The target is an HTH lysR-type domain-containing protein from Gemmatimonadota; the sequence may be one domain of it.

Target sequence: MSQLQPRHKLWLTWKGRFLMGPRYLRFLEAVDETGTIRAAGQEVGWSYRTCLNRLREMERVLGEKVLATKRGGVSRGGARLTPAARRLVKLFTSWRSAAIRASDAAFRKLVRR

The starting binder is an antibody Fv, a heavy-chain and a light-chain variable domain, and residues are numbered sequentially along each chain: VH: QVQLVQSGAEVKKPGSSVKVSCKASGYTFKLYQTHWVRQAPGQGLEWMGWIIVGFGLIQYNEKFKGRVTITADKSTSTAYMELSSLRSEDTAVYYCARLSRRHAYWGQGTTVTVSS VL: DIQMTQSPSSLSASVGDRVTITCKASQNIDSYLAWYQQKPGKAPKSLISSTGSLQSGVPSRFSGSGSGTDFTLTISSLQPEDFATYFCQQSETNPWTFGQGTKVEIK

Structure prediction before any mutation:
């Protein structure tokens, strides 16, 4: 029993439809860290086409843009999070931390010592 | 941990070239923007250019037209900045940095002194 | 290129003072502004990203505000270790550019 460890899969929905999960969170963070959709996709194991499809679906579900794209110098793919996307990243991160703490506390109570 | 370690200080004569190296560790180097920024004594920070080596993307500050060359080696996770036709006003501390909209990680700086 | 202009260029203050530094962009940069602290002989240290997001390990006496073209860094109660030069930097558009710096000195 001491080797038993809980694991978590968390995701958000909007009006009953899937919005984002942990890999989506990592992707959005990677957009701001790398500055491009392609590099962010590689960080999370998504092809460029997958990135675009999942962004399009997120925006359709949410009803607003999650990325803003601007040309950076002579190169393509300059991308950054919109304010709405930044709020989602902060919310998901804070919620995940709180949920994991509560779940771990419940697990400890259920496991006899 | 993200770390950027630069090559040592250099003293150069006018008209020569300098090449500064920047060894990155703790992250997937080829996917991130590596920036070069210099600072002359008592002056502000002056952006020189950036590279994302994994995609062959490079941009230079127009001020340095034809004098600056930024390269990188994916296999060693090392970025390079070469400045040619050195002048006394090129005396500065040269920094490499991983800059993003979320975080900034700076190398320790490389002092380049141009004097006769 | 987007010019970043800081005010003042330097200031003198005492420990405990409230210090305000402004940064003005020549174009709208939305919220894509960072603040750095630099001490002599050291690399810049990141304080704030995205106008007001405090970096890990940065004391809560530092805060940032603004949007569009006008931004402010505030140190609510200046400490001895805060005497340094402060730079703003925009990340809206390449090339990313820096303000000329504001030196905060002991009065």
């Amino acid at each position: 029993m001491s080797q038993l460890q809980p694991r978590h899969k968390l995701w958000l929905t909007w009006k009953g439809r899937f919005l984002m999960g942990p890999r989506y969170l990592r992707f959005l963070e990677a957009v701001d860290e790398t500055g491009t959709i392609r590099a962010a996709g590689q960080e999370v194991g998504w092809s460029y086409r997958t990135c675009l499809n999942r962004l399009r679906e997120m925006e359709r579900v949410l009803g607003e843009k999650v990325l803003a794209t601007k040309r950076g110098g002579v190169s393509r793919g300059g991308a950054r999070l919109t304010p709405a996307a930044r709020r989602l990243v902060k919310l998901f991160t804070s919620w995940r931390s709180a949920a994991i703490r509560a779940s771990d506390a419940a697990f400890r109570k259920l496991v006899r010592r | 941990q993200v770390q950027l370690v630069q090559s040592g200080a250099e003293v150069k004569k006018p008209g020569s070239s300098v090449k500064v190296s920047c060894k990155a560790s703790g992250y997937t180097f080829k996917l991130y923007q590596t920036h070069w920024v210099r600072q002359a004594p008592g002056q502000g920070l002056e952006w020189m250019g950036w590279i994302i080596v994994g995609f062959g993307l490079i941009q230079y500050n127009e001020k340095f037209k034809g004098r600056v060359t930024i390269t990188a080696d994916k296999s060693t996770s090392t970025a390079y900045m070469e400045l040619s036709s050195l002048r006394s006003e090129d005396t500065a501390v040269y920094y490499c940095a991983r800059l993003s909209r979320r975080h900034a990680y700076w190398g320790q700086g490389t002092t380049v002194t141009v004097s006769s | 290129d987007i010019q970043m202009t800081q005010s003042p260029s330097s200031l003198s203050a005492s420990v405990g003072d409230r210090v305000t530094i402004t940064c003005k962009a020549s174009q709208n940069i939305d919220s894509y502004l960072a603040w750095y602290q630099q001490k002599p002989g050291k690399a810049p240290k990141s304080l704030i990203s995205s106008t007001g997001s405090l970096q890990s390990g940065v004391p809560s006496r530092f805060s940032g505000s603004g949007s569009g073209t006008d931004f402010t860094l505030t140190i609510s109660s200046l400490q001895p270790e805060d005497f340094a030069t402060y730079f703003c930097q925009q990340s809206e558009t390449n090339p990313w550019t820096f303000g000329q710096g504001t030196k905060v000195e002991i009065k």

All the structures here are computed, and every change in binding is a prediction, not a measurement.

### Variant 1: heavy-chain Y32L, light-chain N94H

This variant combines heavy-chain Y32L in CDR-H1 with light-chain N94H in CDR-L3. It is expected to be a weaker binder than the starting design, which stays the incumbent. In that design, heavy-chain Tyr32 lies against target Glu33, Thr34 and Glu43 and hydrogen-bonds to Glu43, while light-chain Asn94 has no steady target contact. Neither new side chain can be placed reliably, so their contacts are unknown. A likely factor is that Leu has no polar group with which to replace the bond to Glu43.

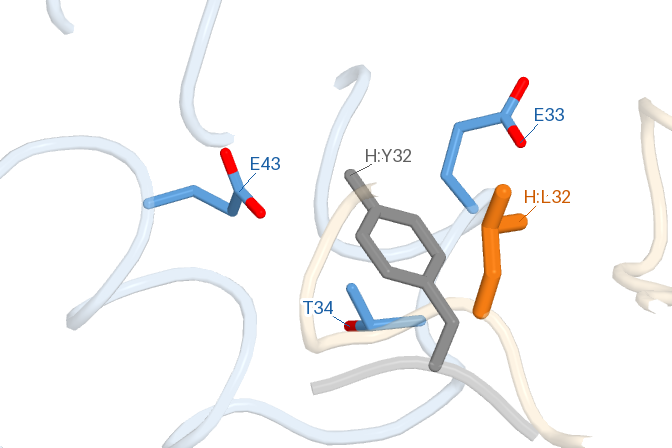
Heavy-chain Y32L, laid onto the earlier design's pose, near target Glu33, Thr34 and Glu43; the old side chain is gray, the new one orange and the target's residues blue. The close-ups each come from a single predicted structure, whose polar contacts are dashed; the text goes by what most predictions agree on, which may be fewer bonds.

### Variant 2: heavy-chain L31F/S100A/R101K

Three heavy-chain substitutions come together: L31F in CDR-H1, and S100A and R101K in CDR-H3. Predicted affinity decreases sharply, and the incumbent is kept. Leu31 sits against target Ala39, Gln42 and Glu43. Ser100 hydrogen-bonds to Glu33. Arg101 touches Asp32 and Arg80, pairs backbone to backbone with Asp32, and reaches the backbone of Ala79 with its side chain. The model places none of the replacements with confidence. Ala cannot make the side-chain hydrogen bond that Ser makes to Glu33, which may contribute, but the three effects cannot be separated.

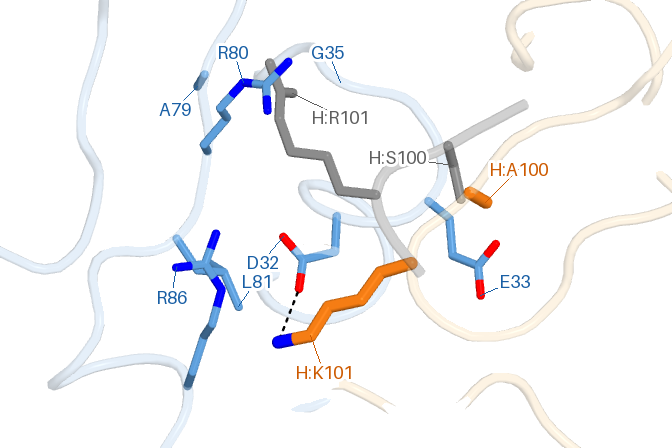
Heavy-chain S100A and R101K near target Asp32, Glu33, Gly35, Ala79, Arg80, Leu81 and Arg86.

### Variant 3: heavy-chain S100L/R102M, light-chain N94G

Here S100L and R102M alter CDR-H3, and N94G alters CDR-L3 of the light-chain. The combination is predicted to destabilize the complex by a large margin, so it is not carried forward. Heavy-chain Arg102 forms salt bridges with target Glu29 and Glu33 and also lies against Asp32; Ser100 hydrogen-bonds to Glu33. Light-chain Asn94 still has no steady contact to lose. The new side chains have no dependable placement. The plainest inference is that uncharged Met cannot replace a positive charge facing this acidic patch.

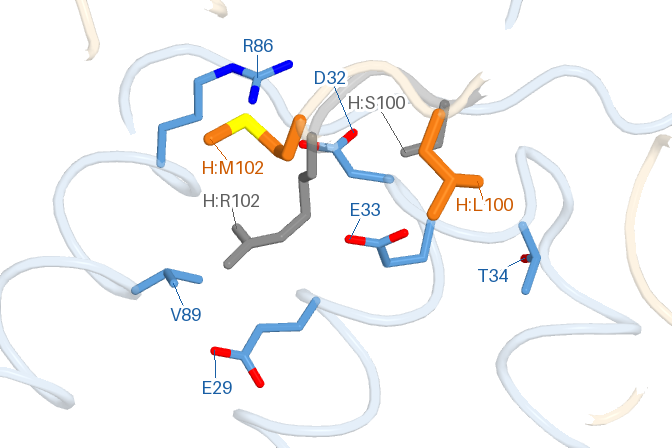
Heavy-chain S100L and R102M, laid onto the earlier design's pose, near target Glu29, Asp32, Glu33, Thr34, Arg86 and Val89.

### Variant 4: heavy-chain R101N, light-chain T51Y

Heavy-chain R101N returns to CDR-H3, paired with T51Y in the light-chain's CDR-L2. The pair is expected to help, and this variant becomes the incumbent. Asn101 keeps the backbone pairing with target Asp32 but gives up Arg101's contacts with Arg80 and the backbone of Ala79. Light-chain Thr51 has no steady contact, whereas Tyr51 hydrogen-bonds to Asp32 and lies against Arg86. Nearby, the backbone of light-chain Ser91 gains a bond to Arg80, while Asp30 and Tyr32 lose theirs to the same residue. The larger, aromatic Tyr51 may account for some of the gain, though the two substitutions are not tested apart.

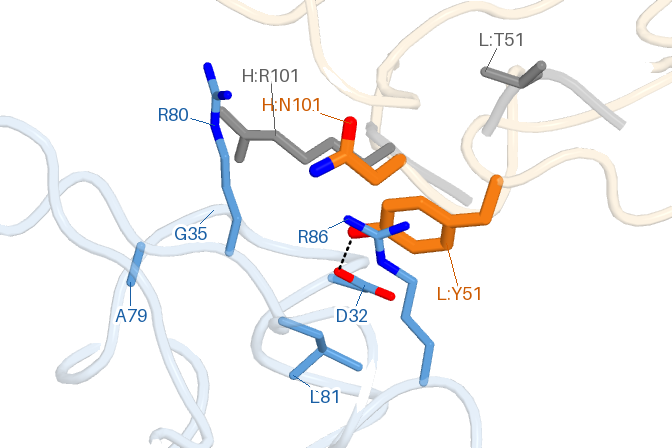
Heavy-chain R101N and light-chain T51Y near target Asp32, Gly35, Ala79, Arg80, Leu81 and Arg86.

### Variant 5: heavy-chain T28R/N101S, light-chain L33V

The next variant carries T28R in CDR-H1, N101S in CDR-H3 and L33V in the light-chain's CDR-L1. It is expected to be a stronger binder and replaces the incumbent. Thr28 makes only slight contact with target Glu43; Arg28 forms a salt bridge with it. Ser101 retains the backbone pairing with Asp32 and adds a hydrogen bond to Arg86. Light-chain residue 33 has no steady target contact before or after. There are losses too, including heavy-chain Ser100's bond to Glu33. The new pairing of opposite charges at position 28 is a reasonable partial explanation, but the gain belongs to the set.

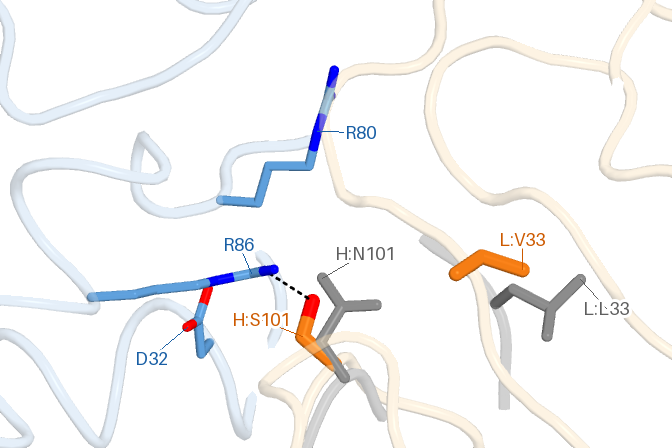
Heavy-chain N101S and light-chain L33V near target Asp32, Arg80 and Arg86.

### Variant 6: heavy-chain L31E, light-chain S31G

Both chains change at their own residue 31: L31E in CDR-H1 and S31G in CDR-L1. Together they are expected to hurt badly, leaving the incumbent in place. Heavy-chain Leu31 rests on target Ala39, Gln42 and Glu43, while light-chain Ser31 makes only a glancing contact with Pro83. Neither replacement has a trustworthy position in the model. Glu31 would bring a negative charge toward Glu43, a likely source of repulsion.

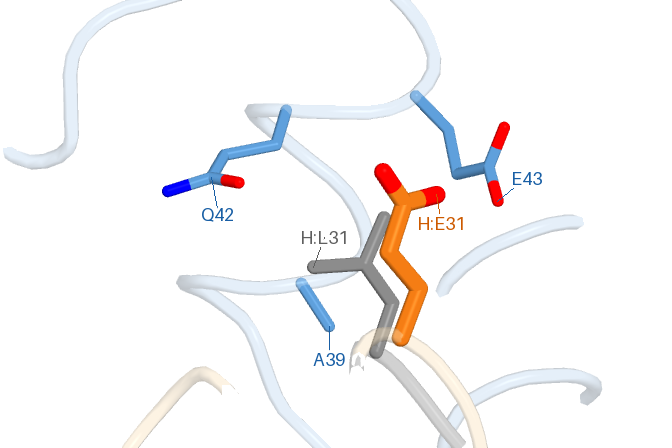
Heavy-chain L31E, laid onto the earlier design's pose, near target Ala39, Gln42 and Glu43.

### Variant 7: heavy-chain F55L/R98L, light-chain Y51R

This variant joins F55L in CDR-H2, R98L in CDR-H3 and light-chain Y51R in CDR-L2. Predicted affinity falls steeply, and the incumbent remains. Phe55 covers target Arg38, Ala39 and Gln42, and Arg98 forms a salt bridge with Glu33. Light-chain Tyr51 now lies against Arg86, Val89 and Lys90, with its backbone hydrogen-bonded to Lys90. The new contacts cannot be read with any confidence. At least one loss is easy to infer: Leu98 has no charge with which to pair with Glu33.

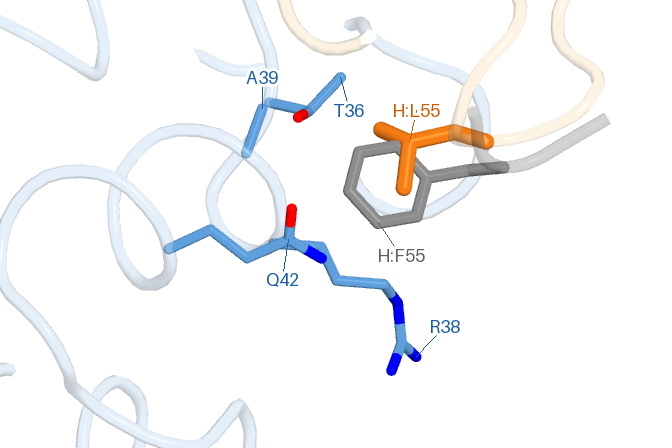
Heavy-chain F55L near target Thr36, Arg38, Ala39 and Gln42.

### Variant 8: light-chain Y32L/S91R

Two light-chain substitutions are made, Y32L in CDR-L1 and S91R in CDR-L3. The result is predicted to be a much weaker binder, and it is set aside. Tyr32 lies across target Arg80 and Arg86, and its side chain hydrogen-bonds to the backbone of Leu81. Ser91 only grazes Arg80. Neither new residue is placed reliably. Arg91 would add a positive charge beside Arg80, which probably does not suit this basic region.

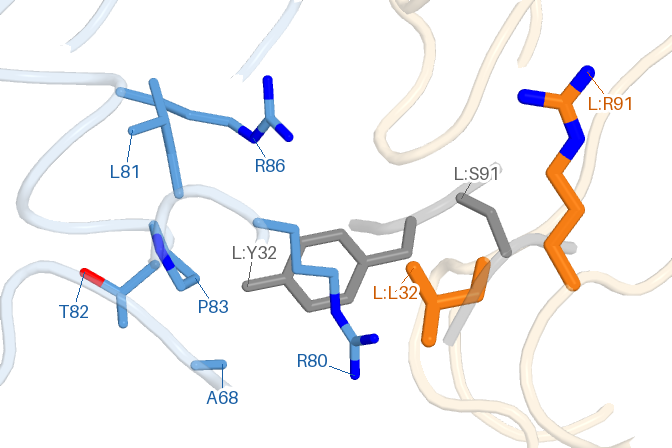
Light-chain Y32L and S91R near target Ala68, Arg80, Leu81, Thr82, Pro83 and Arg86.

### Variant 9: heavy-chain L31S/Q33E/R102N

L31S and Q33E fall in CDR-H1, and R102N in CDR-H3. The trio is predicted to destabilize the complex severely, so the incumbent stands. Leu31 still rests on target Ala39, Gln42 and Glu43; Gln33 lightly touches Thr34 and Gly35. Arg102 forms a salt bridge with Glu29 and also contacts Asp32 and Glu33. None of the replacements has a clear pose. Asn102 is polar but uncharged, so it presumably cannot make up for Arg's attraction to these acids.

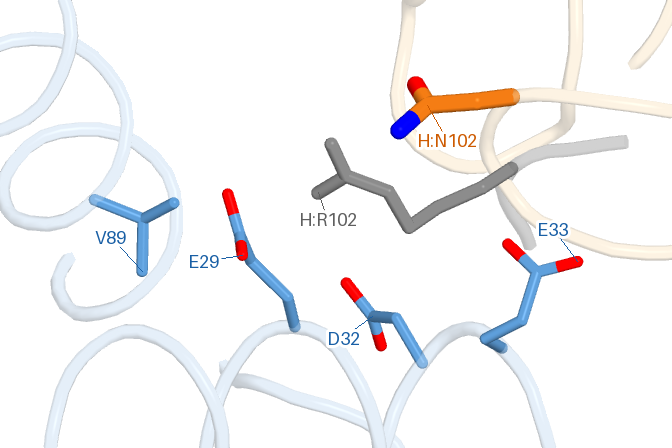
Heavy-chain R102N, laid onto the earlier design's pose, near target Glu29, Asp32, Glu33 and Val89.

### Variant 10: light-chain Y32R/S50Y

Light-chain Y32R in CDR-L1 is combined with S50Y in CDR-L2. Predicted affinity decreases by a large amount, and neither substitution is carried forward. Arg32 still touches target Arg80, but it sets like charges close together and loses the contact with Arg86 and the bond to the backbone of Leu81. Tyr50 loses the backbone hydrogen bond that Ser50 makes to Arg86. Some heavy-chain contacts appear, including a bond from Ser100 to Glu33, without rescuing the prediction. Repulsion between the two Arg residues is a likely contributor.

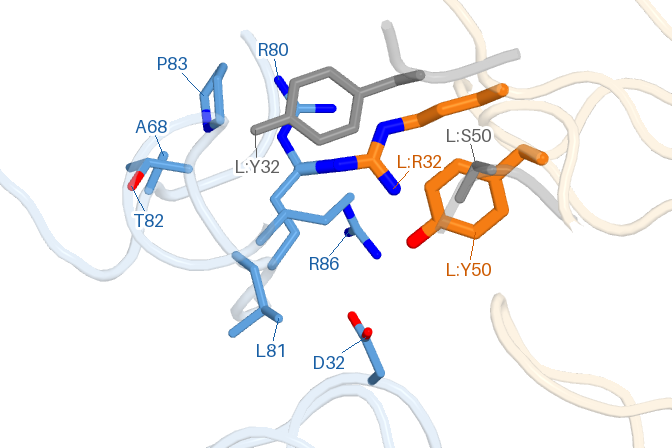
Light-chain Y32R and S50Y near target Asp32, Ala68, Arg80, Leu81, Thr82, Pro83 and Arg86.

### Variant 11: light-chain Y32F/Y51F

Two light-chain Tyr residues become Phe: Y32F in CDR-L1 and Y51F in CDR-L2. The variant is expected to be a weaker binder, and the incumbent stays. Phe32 keeps its contact with target Arg80 but loses Arg86 and the bond to the backbone of Leu81. Phe51 keeps Arg86 but loses Val89, Lys90 and the backbone bond to Lys90. Each substitution removes only a hydroxyl group, so the result hints that polar character matters here as well as the ring.

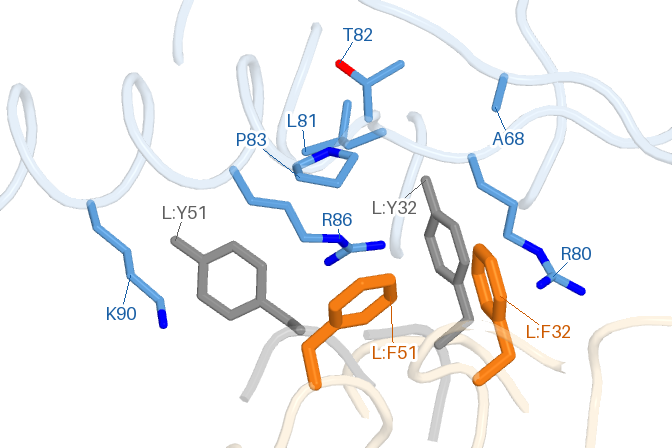
Light-chain Y32F and Y51F near target Ala68, Arg80, Leu81, Thr82, Pro83, Arg86 and Lys90.

### Variant 12: light-chain Y51H/S91D

Light-chain Y51H in CDR-L2 comes with S91D in CDR-L3. This pair is expected to hurt, and it is not kept. His51 still lies against target Arg86, but the contacts with Val89 and Lys90 disappear, along with the backbone bond to Lys90. Asp91 touches Arg80 as lightly as Ser91 does, despite its opposite charge. Heavy-chain Arg102 gains a salt bridge with Glu33. The smaller ring of His may cover less of this surface than Tyr does.

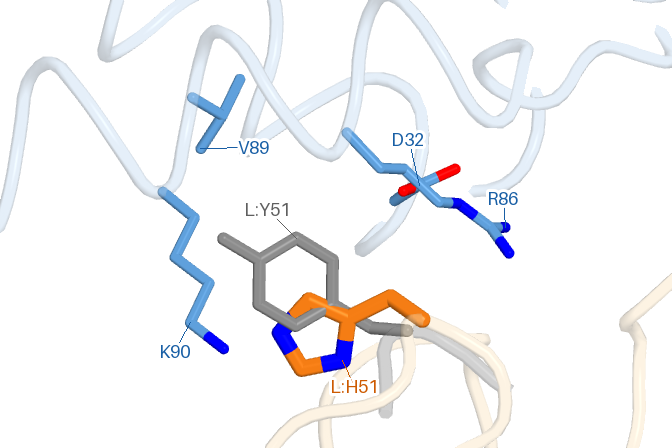
Light-chain Y51H near target Asp32, Arg86, Val89 and Lys90.

### Variant 13: heavy-chain L57K/R98N, light-chain S50Q

The substitutions are L57K in CDR-H2, R98N in CDR-H3 and light-chain S50Q in CDR-L2. The three are predicted to destabilize the complex, and the incumbent holds. Lys57 makes a fuller contact with target Thr36 than Leu57 does, and Gln50 preserves the backbone bond to Arg86. Asn98, however, has no steady contact where Arg98 pairs with Glu33. The binder also shifts in the model, and Arg28 loses its salt bridge with Glu43. Loss of the charge at position 98 is a plausible factor, though the shift blurs any single cause.

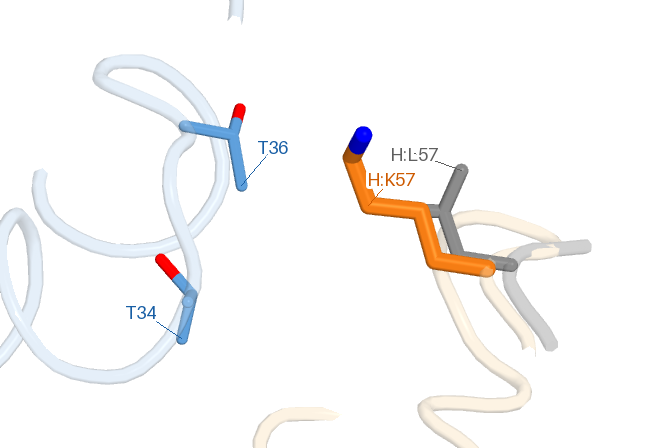
Heavy-chain L57K, with the old binder laid onto the new pose, near target Thr34 and Thr36.

### Variant 14: heavy-chain L31Q, light-chain Y32A

Heavy-chain L31Q in CDR-H1 is tested alongside light-chain Y32A in CDR-L1. The double substitution is expected to be a far weaker binder, so the incumbent is unchanged. It affects two established contacts: Leu31 on target Ala39, Gln42 and Glu43, and Tyr32 on Arg80 and Arg86 with its bond to the backbone of Leu81. The positions of the new side chains are uncertain. Ala is much smaller than Tyr and has neither ring nor hydroxyl, which probably leaves part of this surface uncovered.

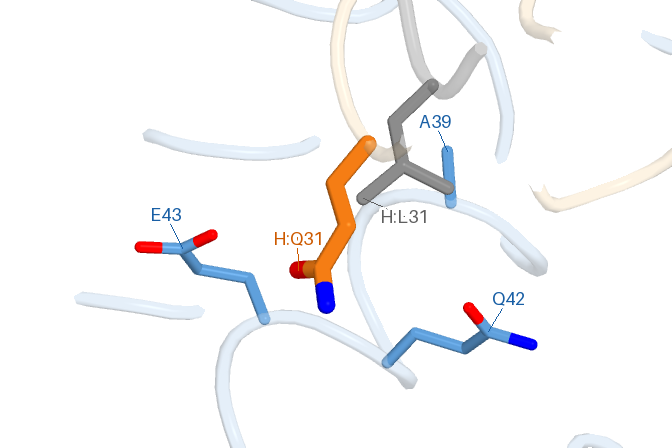
Heavy-chain L31Q near target Ala39, Gln42 and Glu43.

### Variant 15: heavy-chain S101N, light-chain P95S

Heavy-chain S101N restores an earlier residue in CDR-H3, and light-chain P95S changes CDR-L3. Predicted affinity increases, making this the new incumbent. Asn101 keeps the backbone pairing with target Asp32 but loses Ser101's hydrogen bond to Arg86. Residue 95 of the light-chain has no steady contact in either form. Elsewhere, heavy-chain Gln33 bonds to the backbone of Thr34, Gln59 rests on Gly73, and Ser100 regains its bond to Glu33; a few other contacts are lost. The contacts do not show which substitution is responsible.

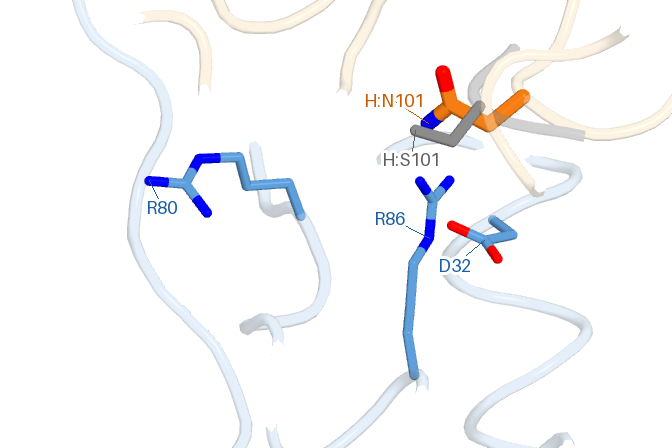
Heavy-chain S101N near target Asp32, Arg80 and Arg86.

### Variant 16: heavy-chain L31D/F55K

L31D in CDR-H1 joins F55K in CDR-H2. The pair is predicted to weaken binding greatly and is not adopted. Asp31 keeps only target Ala39 of Leu31's three contacts. Lys55 touches Thr36 instead of Arg38, Ala39 and Gln42, the residues that Phe55 covers. Ser100's bond to Glu33 is lost as well. Replacing two nonpolar side chains with charged ones probably sacrifices much of the close contact here.

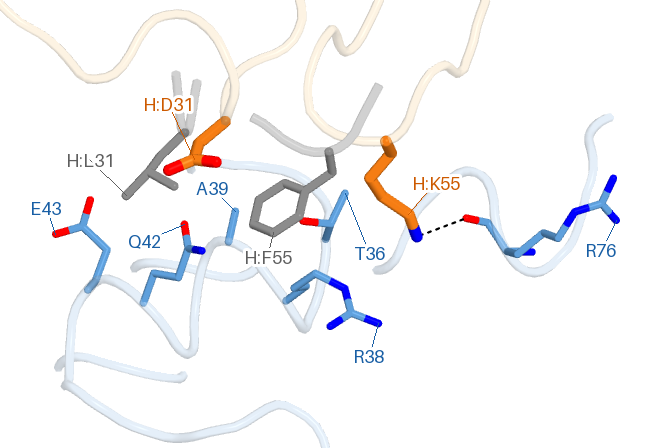
Heavy-chain L31D and F55K near target Thr36, Arg38, Ala39, Gln42, Glu43 and Arg76.

### The best design

Variant 15 is the overall best, and is predicted to bind far more strongly than the starting design. It differs by heavy-chain T28R/R101N and light-chain L33V/T51Y/P95S.

Final sequence: VH: QVQLVQSGAEVKKPGSSVKVSCKASGYRFKLYQTHWVRQAPGQGLEWMGWIIVGFGLIQYNEKFKGRVTITADKSTSTAYMELSSLRSEDTAVYYCARLSNRHAYWGQGTTVTVSS VL: DIQMTQSPSSLSASVGDRVTITCKASQNIDSYVAWYQQKPGKAPKSLISSYGSLQSGVPSRFSGSGSGTDFTLTISSLQPEDFATYFCQQSETNSWTFGQGTKVEIK

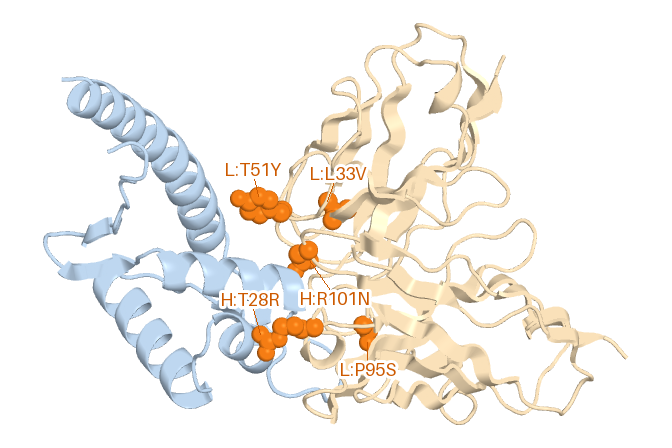
The whole final complex, with the target pale blue, the binder pale orange, and the side chains that differ from the start shown as orange spheres.

### What this target wants from a binder

The predictions favor a heavy-chain that brings positive charge to the target's acidic side. Arg98 and Arg102 face Glu29, Asp32 and Glu33, and every uncharged replacement tried there sits in a weaker variant. Arg28, which pairs with Glu43, arrives in a stronger one. Beside them, Leu31 and Phe55 supply nonpolar contact around Ala39. Phe, Glu, Ser, Gln and Asp at position 31, and Leu and Lys at 55, all come in much weaker combinations. Tyr32 and Ser100 are also worth keeping, for their bonds to Glu43 and Glu33.

The light-chain meets a basic surface formed by Arg80, Arg86 and Lys90. Here the predictions favor Tyr at positions 32 and 51, offering both a ring and a hydroxyl. Phe at both positions together is weaker, and so are the combinations containing Leu, Arg or Ala at 32, or Arg or His at 51. Small Ser residues at 50 and 91 look safest among the choices tried.

Heavy-chain position 101 is more forgiving: Asn and Ser both appear in improved designs, and the backbone pairing with Asp32 survives in each. What to avoid is mainly mismatched charge: acids facing Glu43, or extra Arg residues facing Arg80 and Arg86. Almost every substitution is tested in company, so these are preferences of position and chemistry, not measured contributions of single residues.